# Designing a minibinder against a glyoxalase family protein

The target is a glyoxalase family protein from Pseudoleptotrichia goodfellowii, possibly a single domain of it. Its site consists mostly of β-strands, with adjoining loops and a short stretch of helix.

Target sequence: MKIKSVAIGIPVNNLEKSAKWYKDIFEPEEESVPSVDSPIIEYKTGPVWIQLFEGKTEDSDNIVNFEVENLEKEYNRLKEMSVINDEEITDIPDVIKYLEFKDPDGNKLTFVEIYSEAELKSK

Starting binder, 70 residues: SLSRRLRALLALLRAFLERGIDLNKPFEVEFSFEDDDEPYVVTIVFPKGMTVEEVLEQAKEILEAIEEAQ

Every structure here is computed, and each stated effect on binding comes from a calculation rather than an experiment. Each step changes the best design so far, called the incumbent, and is compared with it. Changed residues always belong to the binder. The starting design cannot be placed on the target with confidence.

## The binder's first helix and its strands

Step 1. What follows from R7→K and L12→V, both in the first helix?

Prediction: The variant ranks lower. One change keeps a positive charge and the other shortens a hydrophobic side chain, but neither design docks reliably, so contacts cannot explain the difference.

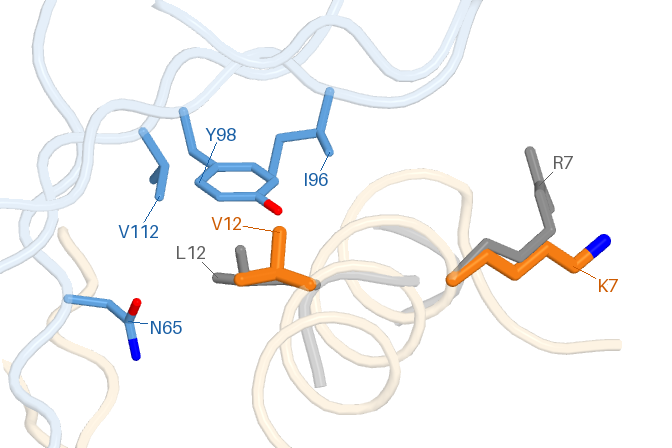
L12→V and R7→K near target N65, I96, Y98 and V112, with old side chains gray, new ones orange and target residues blue. These views use one predicted model apiece and draw its polar contacts as dashes; the text follows the consensus of the predictions, so the two can differ.

Step 2. How does the design fare with A8→F in the helix and P39→W in the second strand?

Prediction: The predicted effect is negative. Both changes add aromatic bulk, yet the binder's placement remains uncertain and offers no explanation. The starting design stays the incumbent.

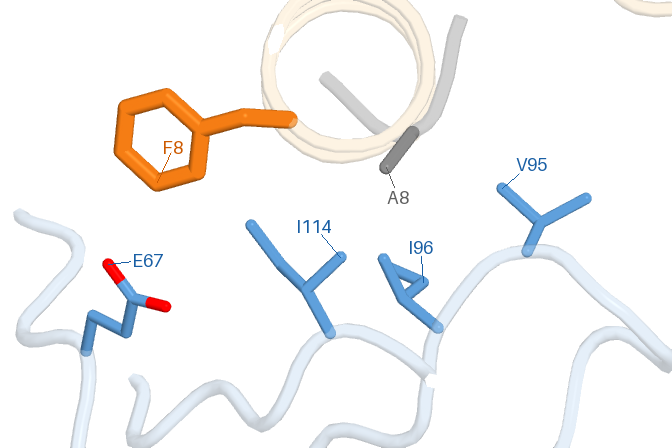
A8→F with target E67, V95, I96 and I114.

Step 3. What does E30→V do in the first strand?

Prediction: The modelled interface improves, and a confident pose emerges. V30 nestles against target I8 and V64, while its backbone hydrogen-bonds to target I63 and N65, pairing the binder's strand with the target's. Valine favors strands and probably suits this hydrophobic patch better than a charged glutamate. This design becomes the incumbent.

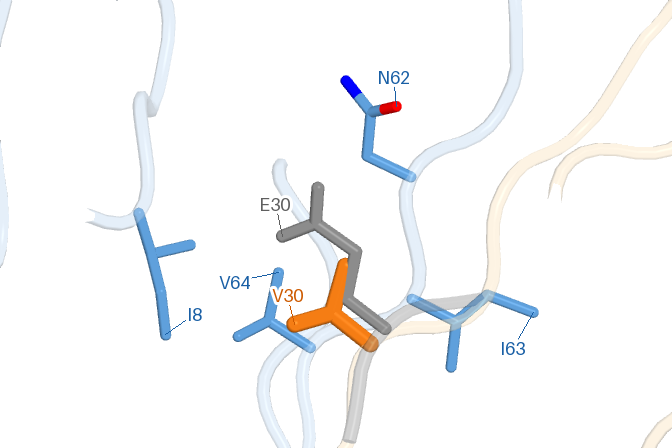
E30→V with target I8, N62, I63 and V64.

## The helix face and neighboring strand positions

Step 4. What happens with R5→E in the helix and V41→L in the second strand?

Prediction: The variant ranks far lower and loses its defined pose. In the incumbent, R5 forms a salt bridge with target E67 and touches I114, while V41 rests on target V6 and I8. Glutamate could repel E67, and leucine could fit poorly, but their effects cannot be separated.

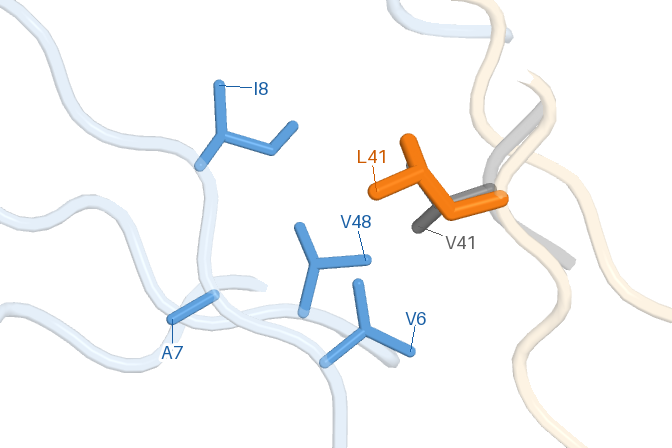
V41→L with target V6, A7, I8 and V48.

Step 5. How do L12→F and, in the first strand, F27→L compare with the incumbent?

Prediction: The modelled interface deteriorates sharply. L12 lies against target N65, I96 and Y98, and F27 against target D61, but the variant has no dependable placement. Both positions remain hydrophobic, so side-chain shape may be what matters.

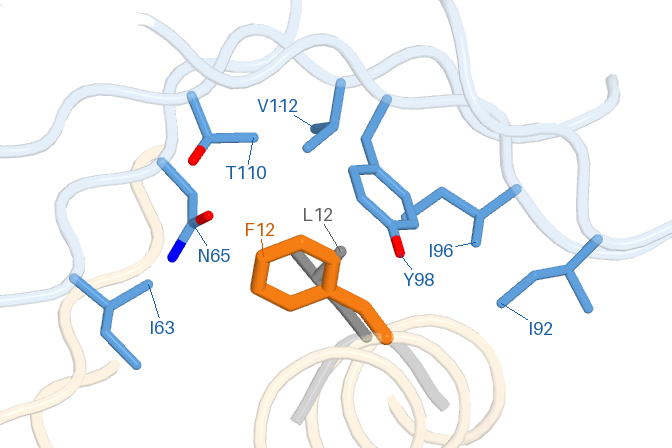
L12→F with target I63, N65, I92, I96, Y98, T110 and V112.

Step 6. What is the effect of A8→M together with V29→D in the first strand?

Prediction: The pair is predicted to impair binding greatly, and the pose becomes uncertain. A8 sits against target I96 and I114, where methionine may lack room. V29 only grazes target I63 and N65, but aspartate brings a charge and is a poor strand former. Either change could be responsible.

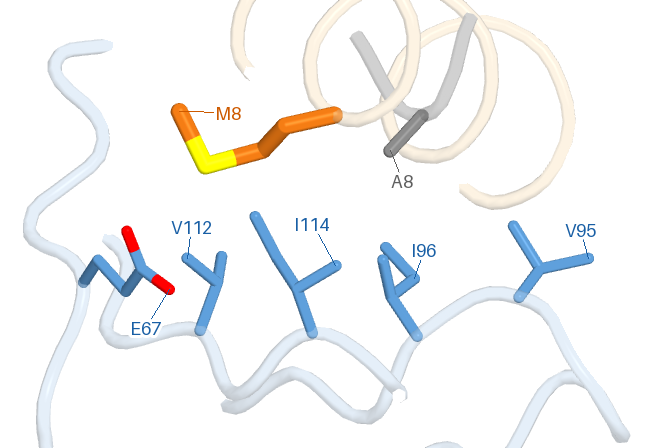
A8→M with target E67, V95, I96, V112 and I114.

Step 7. Where do L12→K and the first-strand change E34→I leave the design?

Prediction: It ranks lower, with no reliable docking. E34 has only a glancing contact with target E67, whereas L12 is well engaged with target N65, I96 and Y98. A charge may be unwelcome on that largely hydrophobic surface, though this step does not isolate it.

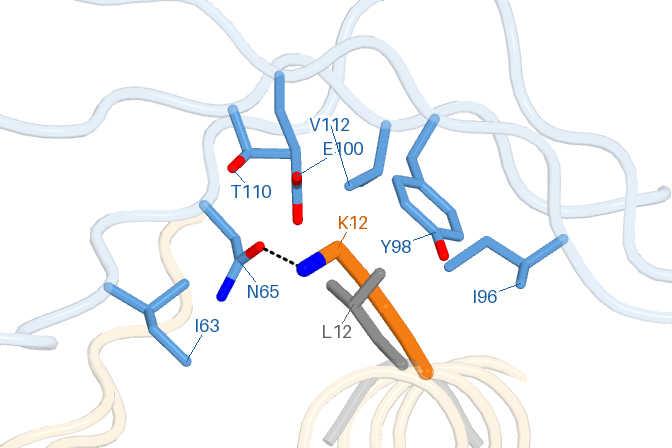
L12→K with target I63, N65, I96, Y98, E100, T110 and V112.

Step 8. What comes of R5→Q with F33→W in the first strand?

Prediction: The predicted effect is negative. Q5 still touches target I114 but loses the salt bridge to E67. F33 rests against target E67, whereas W33 merely brushes it and P47. Binder S32 also loses contact with target F66. A new salt bridge between binder E38 and target K2 apparently does not compensate.

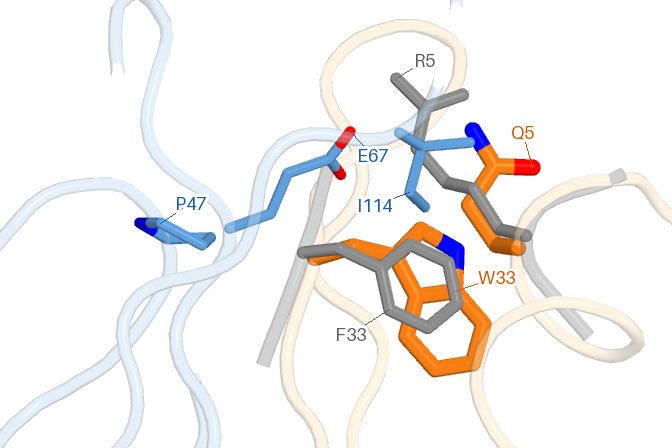
R5→Q and F33→W with target P47, E67 and I114.

Step 9. What happens when L12→F is paired with F31→R in the first strand?

Prediction: The variant ranks much lower and cannot be docked with confidence. L12 and F31 both contact target N65 in the incumbent, so this pair alters that region from helix and strand at once. A second large drop involving F12 casts suspicion on the ring, although it has a partner change both times.

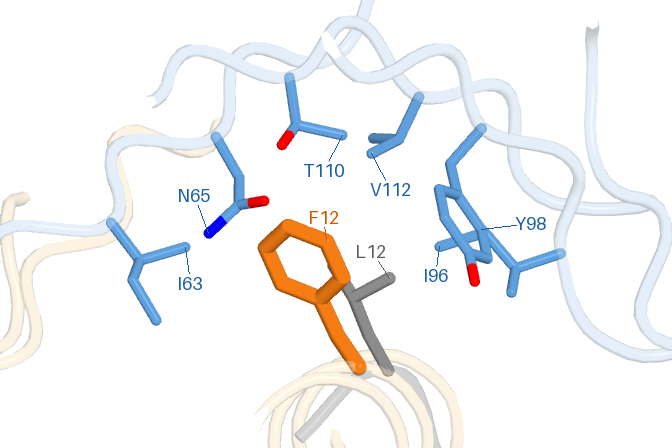
L12→F, with the variant laid onto the earlier design's pose, near target I63, N65, I96, Y98, T110 and V112.

Step 10. What does V41→M do alone?

Prediction: It is predicted to impair binding. V41 contacts target V6 and I8, while the methionine variant has no settled pose. Taken with the leucine in step 4, this suggests that the spot prefers a short, β-branched side chain to a longer one.

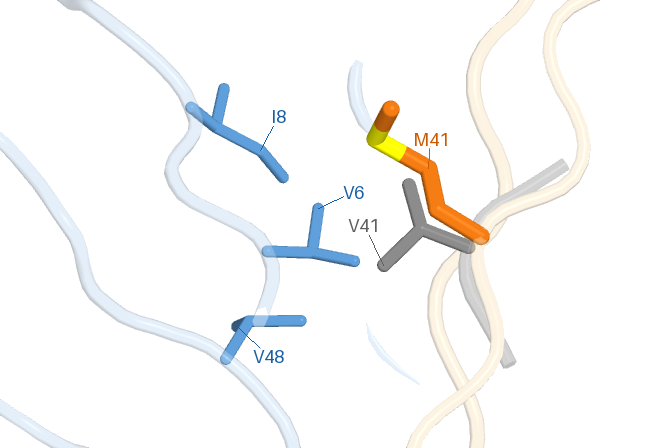
V41→M with target V6, I8 and V48.

## The paired strand and its flanks

Step 11. How does the first strand respond to E28→Q and F31→Q?

Prediction: The ranking is essentially unchanged. Q28 keeps the backbone pairing with target D61 and I63 and adds a hydrogen bond to N62. Q31 keeps contact with target N65 and now hydrogen-bonds to it. Binder S32 and E34 gain hydrogen bonds to target E67, but V30 loses one to target N65 and V41 leaves target I8. Gains and losses may cancel, and the step 3 design remains the incumbent.

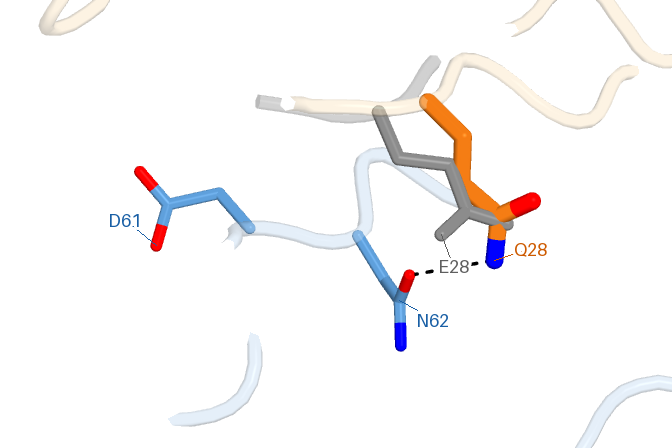
E28→Q with target D61 and N62.

Step 12. What is the result of A15→Q in the helix?

Prediction: The modelled interface deteriorates. A15 lightly touches target I92 and Y98, and with glutamine the binder's position becomes uncertain. The longer side chain may not fit between the helix and this surface.

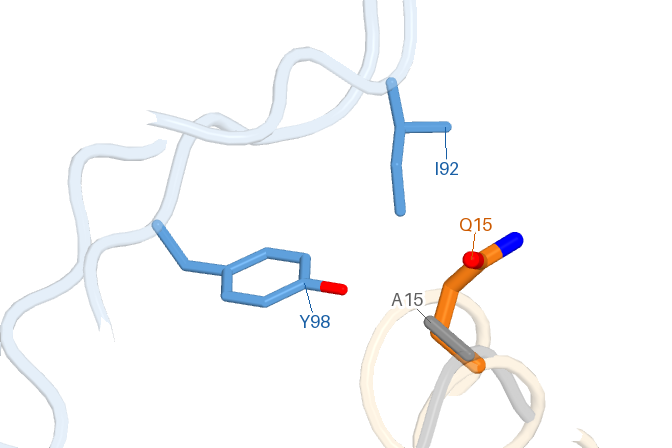
A15→Q with target I92 and Y98.

Step 13. What follows from F16→M in the helix and P39→L?

Prediction: The design ranks higher. M16 keeps phenylalanine's contact with target I63, gives up Y98 and E100, and reaches T110. P39 touches only target P47, while L39 also covers V6 and V48. Binder A8 gains contact with target V95, and E34 a backbone hydrogen bond to target E67. Leucine's wider hydrophobic reach may help, though the credit cannot be divided. Both changes carry forward.

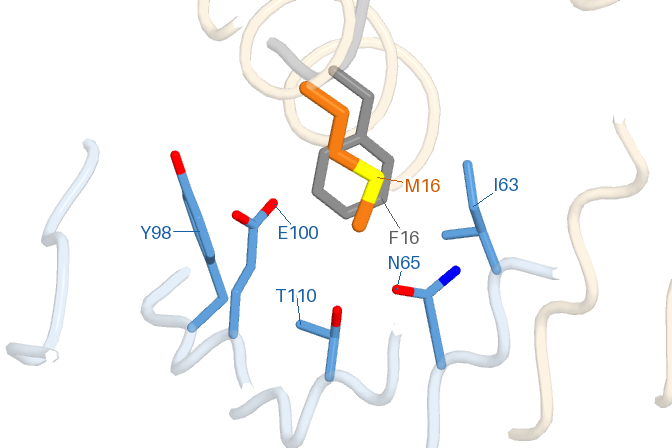
F16→M with target I63, N65, Y98, E100 and T110.

Step 14. How do A11→E in the helix and E28→R affect the design?

Prediction: They are predicted to improve binding greatly. A11 only skims target I92 and V95, whereas E11 lies against V95. R28 retains the strand pairing and adds hydrogen bonds to target N62 and the backbone of G9. Binder L9 also meets target I114. Arginine's length and multiple hydrogen-bond donors plausibly suit this spot, as may its charge near target D61, but neither change is tested alone. Both enter the incumbent.

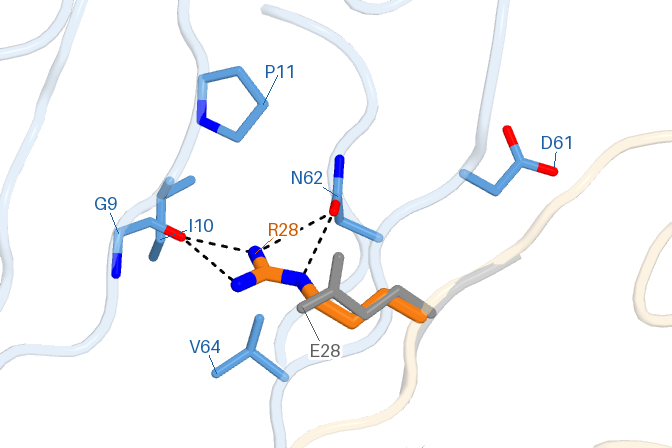
E28→R with target G9, I10, P11, D61, N62 and V64.

Step 15. What do A15→S and the first-strand change S32→A bring?

Prediction: The predicted effect is positive. S15 keeps the contact that alanine now makes with target Y98 and adds a hydrogen bond, perhaps because serine, unlike glutamine, is small enough to fit. A32 preserves backbone pairing with target N65 and E67 and sets its methyl group against F66. Among other shifts, binder M16 trades target T110 for Y98, and L9 loses target I114. Either change may drive the gain, and both are kept.

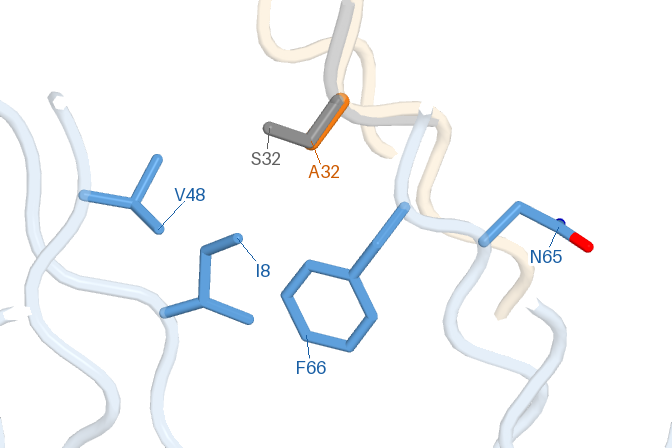
S32→A with target I8, V48, N65 and F66.

Step 16. What happens to the helix with A8→L and L12→N?

Prediction: The modelled interface deteriorates markedly. Of alanine's target partners, L8 keeps V95 and I114 but loses I96. N12 touches only target I96, giving up N65 and Y98. Binder R4 also loses its salt bridge to target E117 and its contact with L120. More bulk at position 8 and less hydrophobic surface at 12 may together unseat the helix.

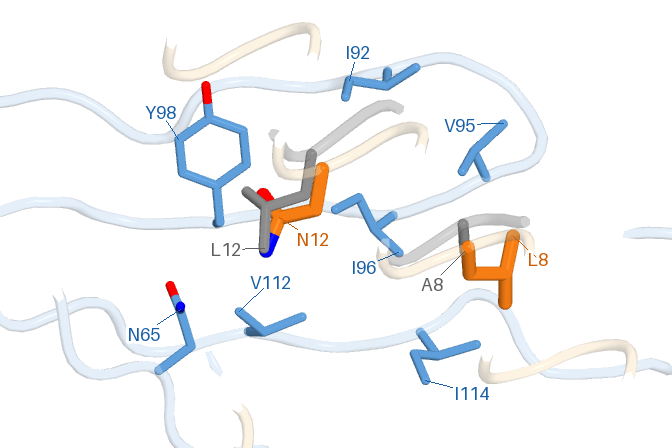
L12→N and A8→L with target N65, I92, V95, I96, Y98, V112 and I114.

Step 17. What is the effect of R28→K and V29→A?

Prediction: The variant ranks far lower. K28 keeps the strand pairing and the hydrogen bond to the backbone of target G9, but loses the one to N62. A29 makes only faint contact with target I63, where valine rests firmly, although binder F27 now reaches I63. Preserving the charge is not enough here, and the lost hydrogen bond and reduced packing may both contribute.

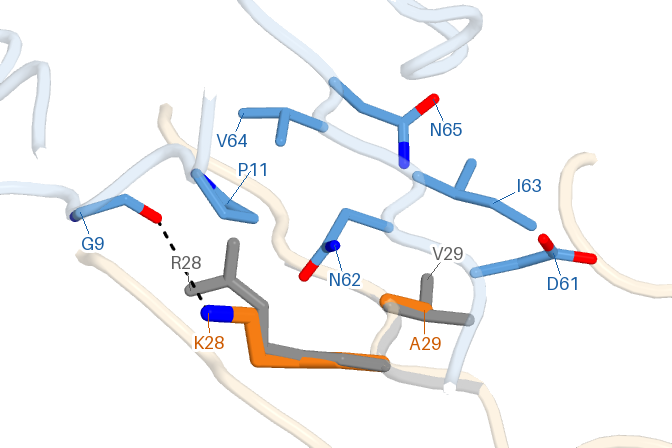
R28→K and V29→A with target G9, P11, D61, N62, I63, V64 and N65.

## The whole interface

The best design is the incumbent from step 15, which ranks far higher than the start and has a confidently modelled interface. It carries A11→E, A15→S, F16→M, E28→R, E30→V, S32→A and P39→L.

Final binder: SLSRRLRALLELLRSMLERGIDLNKPFRVVFAFEDDDELYVVTIVFPKGMTVEEVLEQAKEILEAIEEAQ

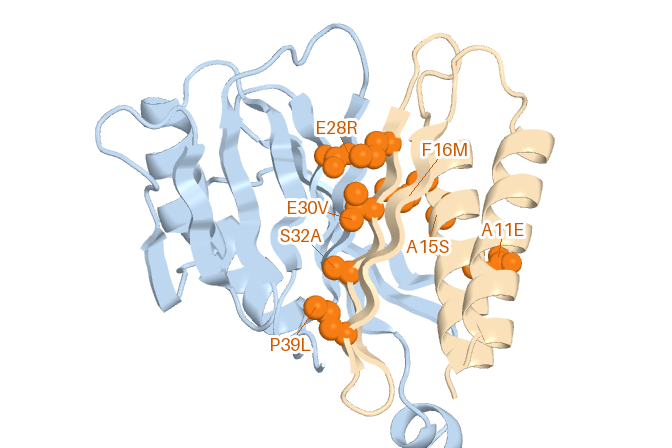
The whole final complex, with the target pale blue, the binder pale orange and side chains that differ from the start as orange spheres.

The predictions favor a binder strand that pairs with the target backbone from D61 to E67. Its clearest preference is valine over glutamate at binder position 30, against target I8 and V64. The favored design also has R28 reaching target G9 and N62, V29 on target I63, and A32 on target F66. In the second strand, compact V41 meets target V6 and I8, and L39 covers target P47 and V48.

On the helix, the predictions favor small A8 against target V95, I96 and I114, leucine at 12 against target I96 and Y98, and a small side chain at 15, where serine hydrogen-bonds to Y98. Binder E11 and M16 add contact with target V95 and I63, respectively. Binder R4, R5, R19 and K25 form salt bridges with target E117, E67, E100 and D61, in that order.

The predictions argue most directly against glutamate at binder position 30, glutamine at 15 and methionine at 41. With less certainty, since these changes come in pairs, they also disfavor enlarging A8, replacing L12 or V29, removing the positive charge at 5, and exchanging R28 for lysine.